# Reading a nanobody interface with a thioredoxin-like fold protein

The target, a thioredoxin-like fold domain-containing protein: MGIPPAKNLFQVKQRAKAILVLMHLEDCPWCHFVINEVFDPMIELKEYTDKLVIRQIEIDSSLALYDFDGSQIDGDVFAHRYNVDFYPTVLLFDARGQLLEKIIGVASEETYWTDLDKLLNKQGIL

The starting binder, a nanobody (VHH): EVQLLESGGGEVQPGGSLRLSCAASGFTVSDRMMSWYRQAPGKQREWVSVINSDGNTDYAESVKGRFTISRDNAKNTLYLQMSSLRAEDTAVYYCTSADDDDDSEEYDETYWGQGTLVTVKP

The two are predicted to dock like this:
Amino acid sequence: MGIPPAKNLFQVKQRAKAILVLMHLEDCPWCHFVINEVFDPMIELKEYTDKLVIRQIEIDSSLALYDFDGSQIDGDVFAHRYNVDFYPTVLLFDARGQLLEKIIGVASEETYWTDLDKLLNKQGIL
Amino acid sequence: EVQLLESGGGEVQPGGSLRLSCAASGFTVSDRMMSWYRQAPGKQREWVSVINSDGNTDYAESVKGRFTISRDNAKNTLYLQMSSLRAEDTAVYYCTSADDDDDSEEYDETYWGQGTLVTVKP
């Protein structure tokens, strides 16, 4: 998996771009789908990486992270802050760290990328 | 070896001011994400303020407008200027140092100082 962890969202915010955070679990087939078929390819594409910072949180890891305000938390606290209790969930933030969209689960693997593009266009990111 | 030494704590009357210092060794403060935390008796440790390597700052809502985080790179020292102090500011204050790299899979430990006590008296 090539998606960088969301280890420092305070610093990511300084990039002044929209921020996409993939929240996932280790033993999760639909998480593996979005990682392998959507986000790993997406981070190789300049049309996305010029406009969007893509990060991931493996919720069942014990790794610390810095939230958008600079406070140190972990993935469980982050999930609680954004009321995330189903995986995979994608959170889309504006450049200031304000939540714009929450994409819960995988409604259709065939249209997932297209549906994400529609959301990104709706928000003026693409 | 990384070391963080806080100082400047003490007793102060309400409305007073103190400046806390955190002398760092083993790293350069301007290369790190430096933070202040505090822990009041019987309460959980809470975040107070941060300054990253680029000089961007933020503050907990409870201290915004009253506290200022800064650093002196020549002295390799982090500061917290506290003004308009209130009884609820009474706590042990800790400085911390963390990696502020946002795109590496490498992960360094967060380092903590020993703390300095601030007491706001009636």
């Amino acid at each position: 998996m090539g998606i960088p962890p969301a280890k420092n969202l305070f610093q990511v915010k300084q990039r002044a771009k929209a921020i996409l955070v993939l929240m996932h679990l280790e033993d999760c087939p639909w998480c593996h789908f979005v990682i392998n078929e959507v986000f790993d390819p997406m981070i190789e594409l300049k049309e996305y990486t010029d406009k969007l910072v893509i990060r991931q949180i493996e919720i069942d890891s014990s790794l610390a992270l810095y939230d958008f305000d600079g406070s140190q938390i972990d993935g469980d606290v982050f999930a609680h802050r954004y009321n995330v209790d189903f995986y995979p969930t994608v959170l889309l933030f504006d450049a200031r760290g304000q939540l714009l969209e929450k994409i819960i689960g995988v409604a259709s693997e065939e249209t997932y990328w297209t549906d994400l593009d529609k959301l990104l266009n709706k928000q003026g990111i693409l | 070896e990384v070391q963080l030494l806080e100082s400047g704590g003490g007793e102060v009357q309400p409305g007073g001011s103190l400046r806390l210092s955190c002398a760092a060794s083993g790293f350069t403060v301007s290369d790190r994400m430096m933070s202040w935390y505090r822990q009041a008796p019987g309460k959980q440790r809470e975040w107070v303020s941060v300054i990253n390597s680029d000089g961007n700052t933020d503050y907990a809502e409870s201290v915004k407008g009253r506290f200022t985080i800064s650093r002196d790179n020549a002295k390799n020292t982090l500061y917290l200027q506290m003004s308009s102090l209130r009884a609820e500011d009474t706590a042990v204050y800790y400085c911390t140092s963390a990696d502020d790299d946002d795109d590496s899979e490498e992960y360094d430990e967060t380092y903590w100082g020993q703390g300095t006590l601030v007491t706001v008296k009636p």

The site combines a target helix (Phe10 to Arg15) with nearby loops and strands carrying Lys7, Arg55, Tyr66 and Gln72. The binder meets it with all three CDR loops, while its framework residues Trp47 and Tyr37 contact the target from Asp69 to Gln72. Numbering is sequential along each chain and follows no antibody scheme.

All structures here are computer models, and the outcomes are predicted from them rather than measured. Each step compares a substitution with the reference, the best design so far.

## 1. M33Q

Is M33Q tolerated without loss of predicted affinity?

Result: No, predicted affinity falls sharply, and the reference stands. In the binder's CDR1, Met33 rests against target Phe10, Tyr66 and Gly70. With glutamine, no reliable complex emerges. The side chains are similar in length, so the polar amide is probably a poor match for this aromatic patch.

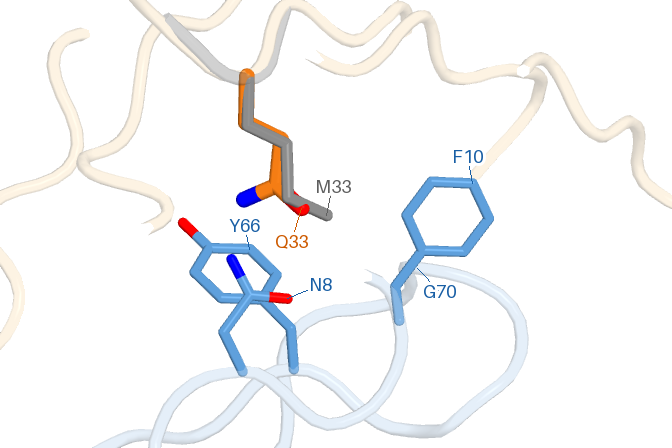
M33Q laid onto the reference pose, with the old side chain gray, the new one orange, and target Asn8, Phe10, Tyr66 and Gly70 blue. Throughout, dashed lines are the polar contacts of just the one model drawn; a bond that most other predictions lack is treated as absent in the text.

## 2. D102W

What verdict would you give D102W for binding the target?

Result: Unfavourable; predicted binding drops steeply, so Asp102 stays. This CDR3 residue forms salt bridges with target Arg15 and Arg55, hydrogen-bonds to Arg55 through its backbone, and lies against Gln11 and Val12. The variant cannot be placed with confidence. Tryptophan removes the negative charge and adds bulk, and either could be responsible.

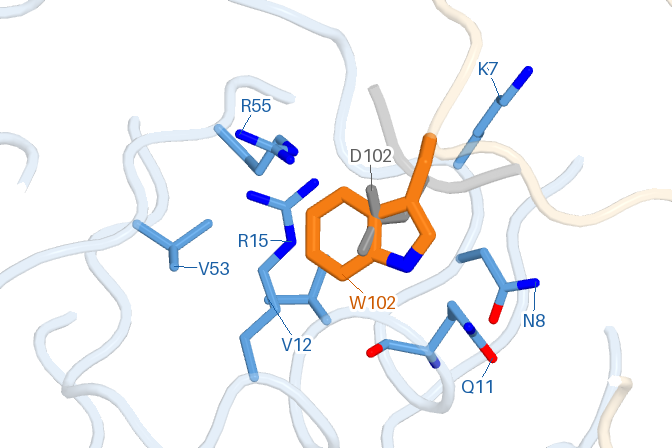
D102W laid onto the reference pose, near target Gln11, Val12, Arg15 and Arg55.

## 3. D100N

Would the D100N variant bind less well than the reference?

Result: Yes, it is predicted to bind less well and is set aside. Asp100 in CDR3 only grazes target Asn8 and Gln11, yet its neutral counterpart leaves the binding pose uncertain. The charge may matter, but these light contacts do not explain the loss.

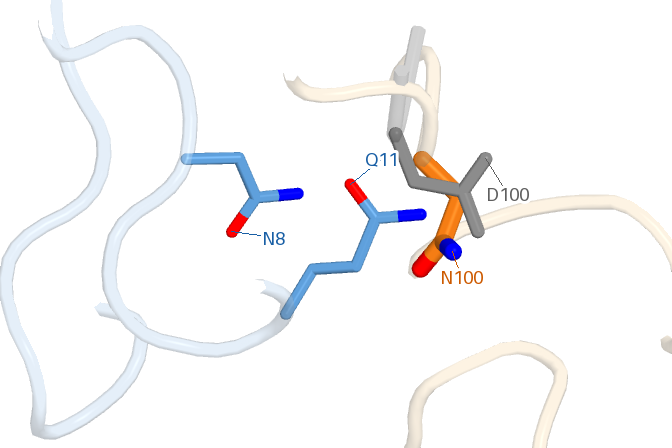
D100N beside target Asn8 and Gln11.

## 4. M33F

What is the expected binding outcome of M33F?

Result: Much improved binding is expected, and this variant becomes the reference. Binder Phe33 keeps methionine's contacts with target Phe10 and Tyr66, gives up Gly70, and adds Asn8 and Gln11. A broad, rigid, nonpolar ring probably fills this aromatic patch better than a flexible chain. Elsewhere, binder Asp100 gains a hydrogen bond to target Gln11, while binder Asp103 loses its salt bridge with target Arg15.

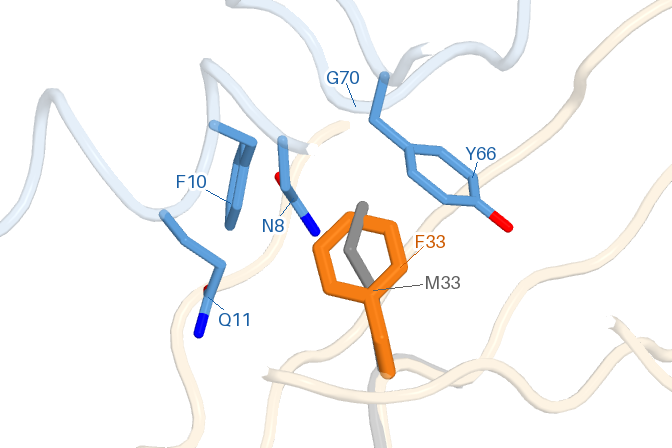
M33F among target Asn8, Phe10, Gln11, Tyr66 and Gly70.

## 5. D108I

Is the D108I variant worse at binding than the reference?

Result: No, it is predicted to be better and is carried forward. Asp108 in CDR3 has no stable contact with the target, whereas isoleucine nestles against target Lys7, Ala64, Leu65 and Tyr66. The gain plausibly comes from covering their nonpolar surfaces, including the lysine's hydrocarbon stem.

Nearby contacts shift too. Binder Asp100 now leans on target Gln11, binder Thr110 picks up hydrogen bonds to target Tyr66 and Gln72, and binder Tyr107 loses its packing against target Lys7.

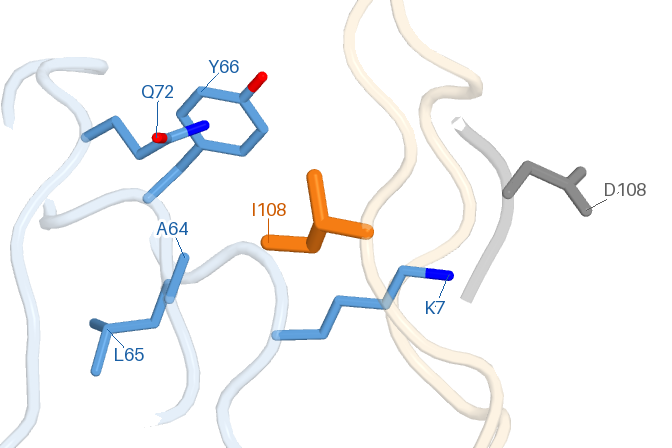
D108I with the earlier binder laid onto the new pose, near target Lys7, Ala64, Leu65, Tyr66 and Gln72.

## 6. Y107H

Should Y107H be considered a gain-of-binding variant?

Result: No, the predicted effect is neutral, and the reference is unchanged. Tyr107 in CDR3 sits against target Leu63, while histidine merely brushes target Lys7. Losing that packing costs little, which suggests that the tyrosine ring contributes little here.

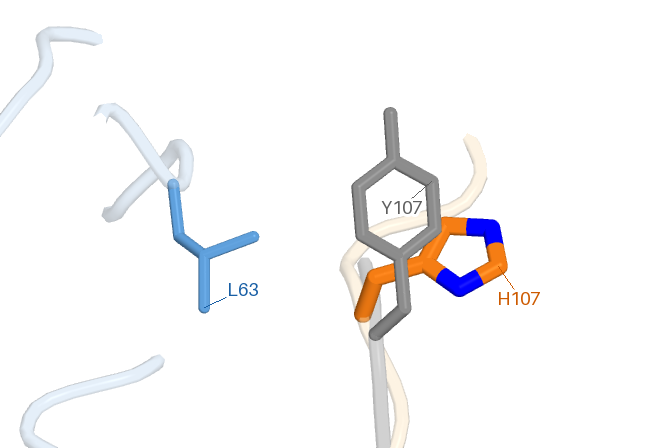
Y107H beside target Leu63.

## 7. F33Y

Is F33Y tolerated without loss of predicted affinity?

Result: No, the predicted loss is large, and Phe33 stays. Its ring sits among target Asn8, Phe10, Gln11 and Tyr66. Tyrosine adds only a hydroxyl, yet yields no convincing bound arrangement. That group may lack either room or a hydrogen-bond partner.

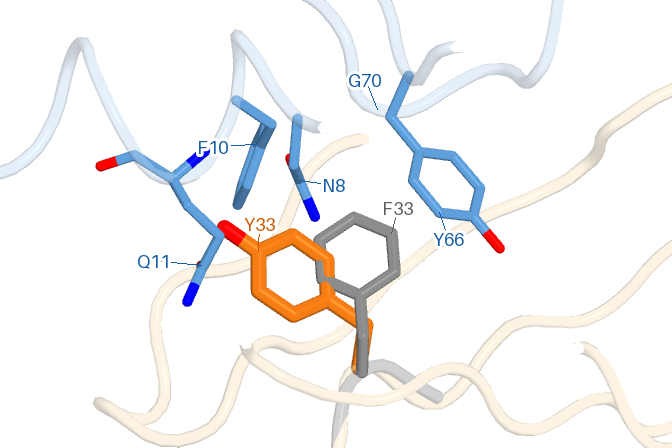
F33Y laid onto the reference pose, among target Asn8, Phe10, Gln11 and Tyr66.

## 8. Y107P

What verdict would you give Y107P for binding the target?

Result: Favourable; predicted binding goes up, giving a new reference. Binder Pro107 contacts target Leu63 as tyrosine does, and binder Thr110 loses its hydrogen bond to target Tyr66, so the contacts do not account for the gain. Proline restricts the backbone and may help hold CDR3 in a suitable shape.

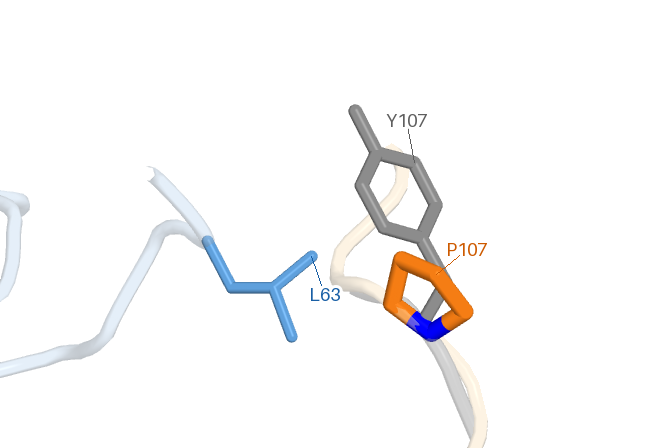
Y107P beside target Leu63.

## 9. F33R

Would the F33R variant bind less well than the reference?

Result: Yes, far less well by prediction, so it is dropped. Arginine replaces the binder ring that meets target Asn8, Phe10, Gln11 and Tyr66, and no dependable pose results. Although arginine can stack on aromatic rings, burying its long, charged side chain here probably costs too much.

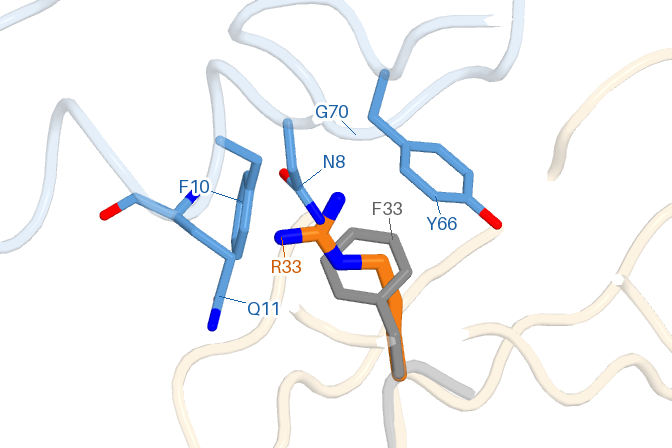
F33R laid onto the reference pose, among target Asn8, Phe10, Gln11 and Tyr66.

## 10. T110S

What is the expected binding outcome of T110S?

Result: Binding is expected to be about unchanged, and Thr110 remains. This CDR3 threonine hydrogen-bonds to target Gln72, whereas serine makes only glancing contact with Tyr66 and Gln72. The bond seems to add little, perhaps because water can satisfy the same groups.

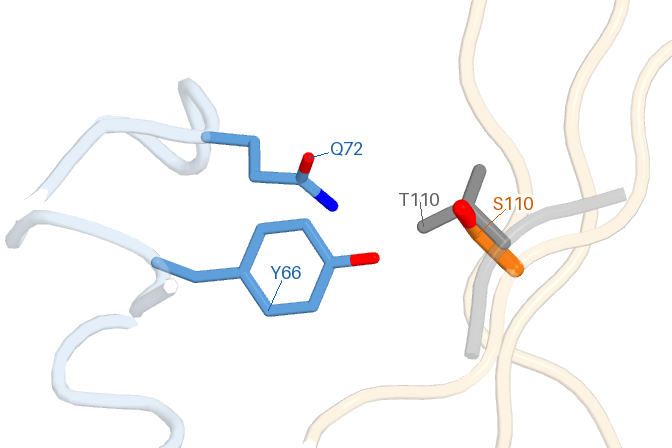
T110S beside target Tyr66 and Gln72.

## 11. F33V

Is the F33V variant worse at binding than the reference?

Result: Yes, it is predicted to be far worse, and the reference holds. With valine, the binder finds no trustworthy position on the target. This short, branched side chain probably cannot span target Asn8, Phe10, Gln11 and Tyr66 as phenylalanine does. Being nonpolar appears insufficient without reach.

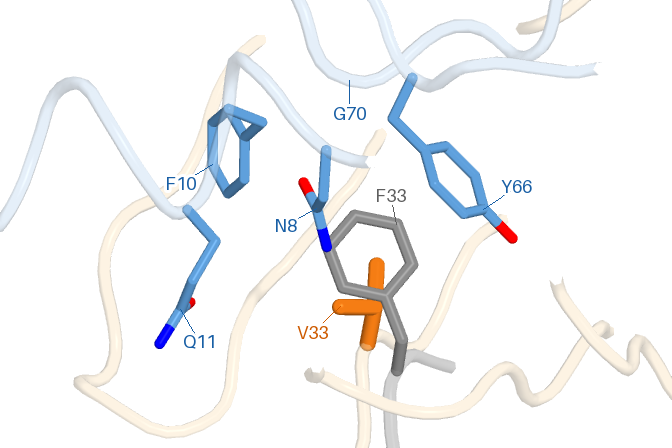
F33V among target Asn8, Phe10, Gln11 and Tyr66.

## 12. E105I

Should E105I be considered a gain-of-binding variant?

Result: No, computed binding is about level, so Glu105 stays. This CDR3 residue skims target Ile3 and Pro5, and isoleucine skims only Pro5. Binder Thr110 regains its hydrogen bond to target Tyr66 without evident benefit. A hydrophobic side chain likely offers little where it covers so little of the target.

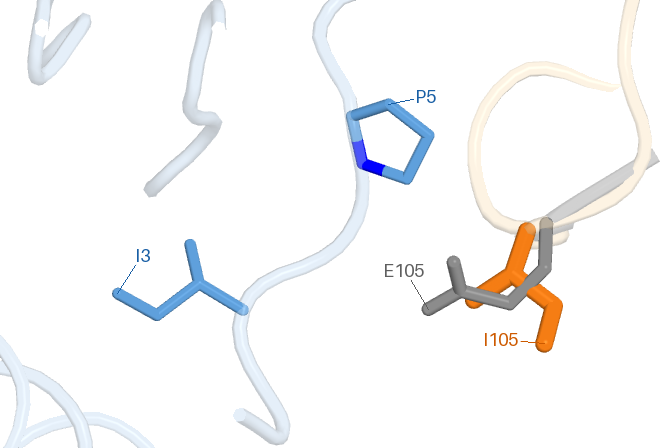
E105I near target Ile3 and Pro5.

## 13. I108L

Is I108L tolerated without loss of predicted affinity?

Result: No, predicted affinity falls, and Ile108 is retained. Leucine still meets target Lys7, Ala64, Leu65 and Tyr66 and even reaches Gln72, but binder Asp101 no longer packs against target Lys7. Isoleucine branches closer to the backbone, which may support the surrounding loop better. Touching more of the target need not mean fitting it better.

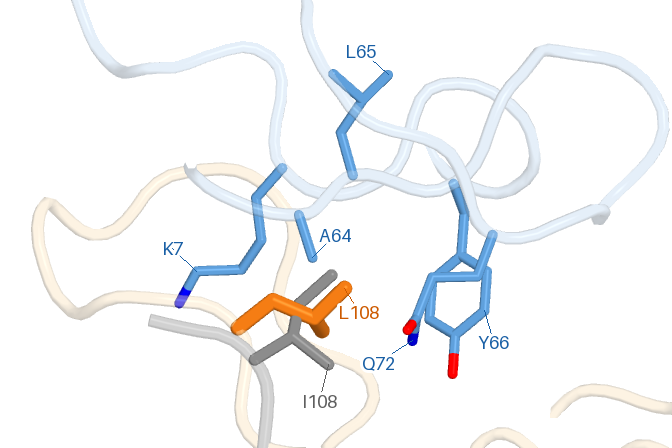
I108L among target Lys7, Ala64, Leu65, Tyr66 and Gln72.

## 14. D58W

What verdict would you give D58W for binding the target?

Result: Unfavourable; modelled binding goes far down, so Asp58 stays. This CDR2 residue lightly touches target Phe10, Lys13 and Asp69, and the tryptophan variant has no well-defined pose. The large ring may crowd the interface, or the negative charge near target Lys13 may be missed. The contacts do not settle which.

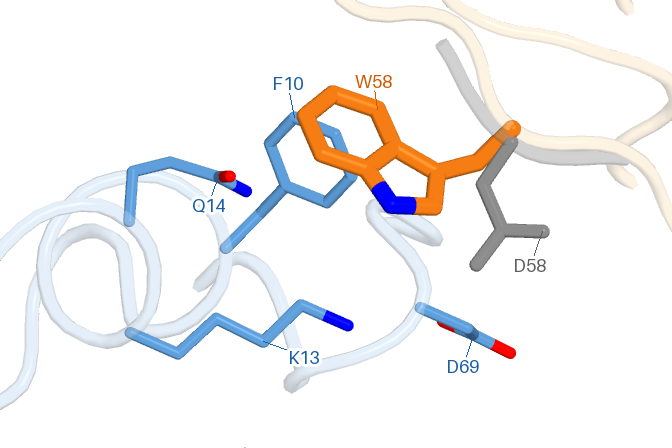
D58W laid onto the reference pose, near target Phe10, Lys13, Gln14 and Asp69.

## 15. N56Q

Would the N56Q variant bind less well than the reference?

Result: No, it is predicted to bind about as well, and Asn56 is kept. Both amides at this CDR2 position lie against target Phe10 and Gln14. The longer glutamine adds a hydrogen bond to Gln14, whose benefit may be offset by having to fix a more flexible chain in place.

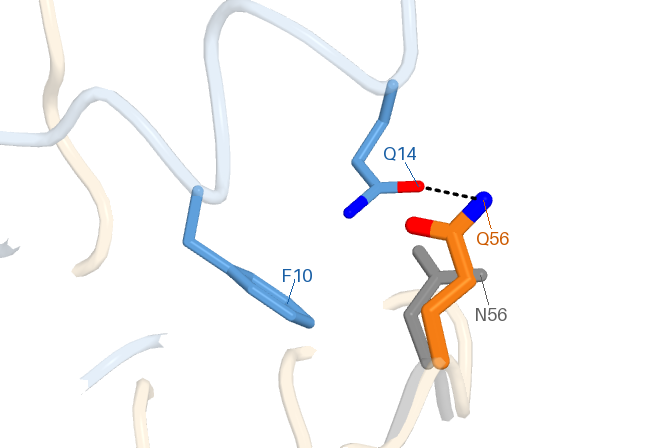
N56Q beside target Phe10 and Gln14.

## The overall best design

The best design carries M33F/Y107P/D108I: EVQLLESGGGEVQPGGSLRLSCAASGFTVSDRFMSWYRQAPGKQREWVSVINSDGNTDYAESVKGRFTISRDNAKNTLYLQMSSLRAEDTAVYYCTSADDDDDSEEPIETYWGQGTLVTVKP

Its predicted binding is far better than that of the starting nanobody, and its interface is modelled with confidence.

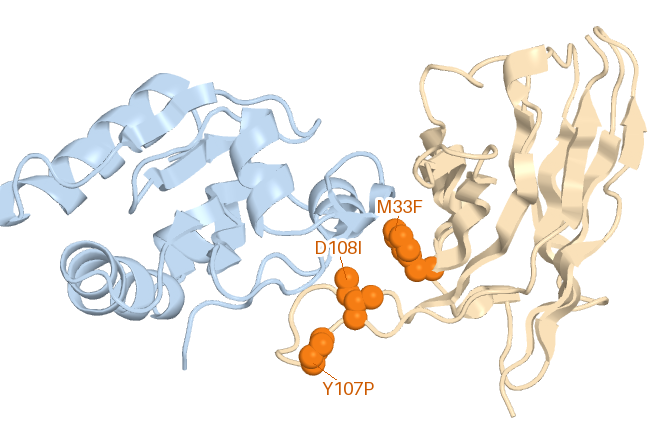
The whole final complex, with the target pale blue, the binder pale orange and the M33F/Y107P/D108I side chains as orange spheres.

## What this target wants from a binder

The predictions favour a large nonpolar side chain at binder position 33, against target Phe10 and Tyr66. Phenylalanine does much better than methionine, while glutamine, tyrosine, arginine and valine all fare badly.

In CDR3, they favour Asp102 facing target Arg15 and Arg55, and aspartate over asparagine at position 100, beside target Gln11. Position 108 prefers isoleucine to either aspartate or leucine for covering target Lys7 and Ala64 to Tyr66. Proline is the best residue tried at 107, possibly because it shapes the loop.

Binder Tyr37, Trp47, Val50 and Asn52 also contact the target, but no step tests them. Positions 56, 105 and 110 accept the substitutions tried without predicted gain. The predictions argue against tryptophan in place of Asp58 or Asp102, and against assuming that a small chemical change is harmless at positions 33, 100 or 108.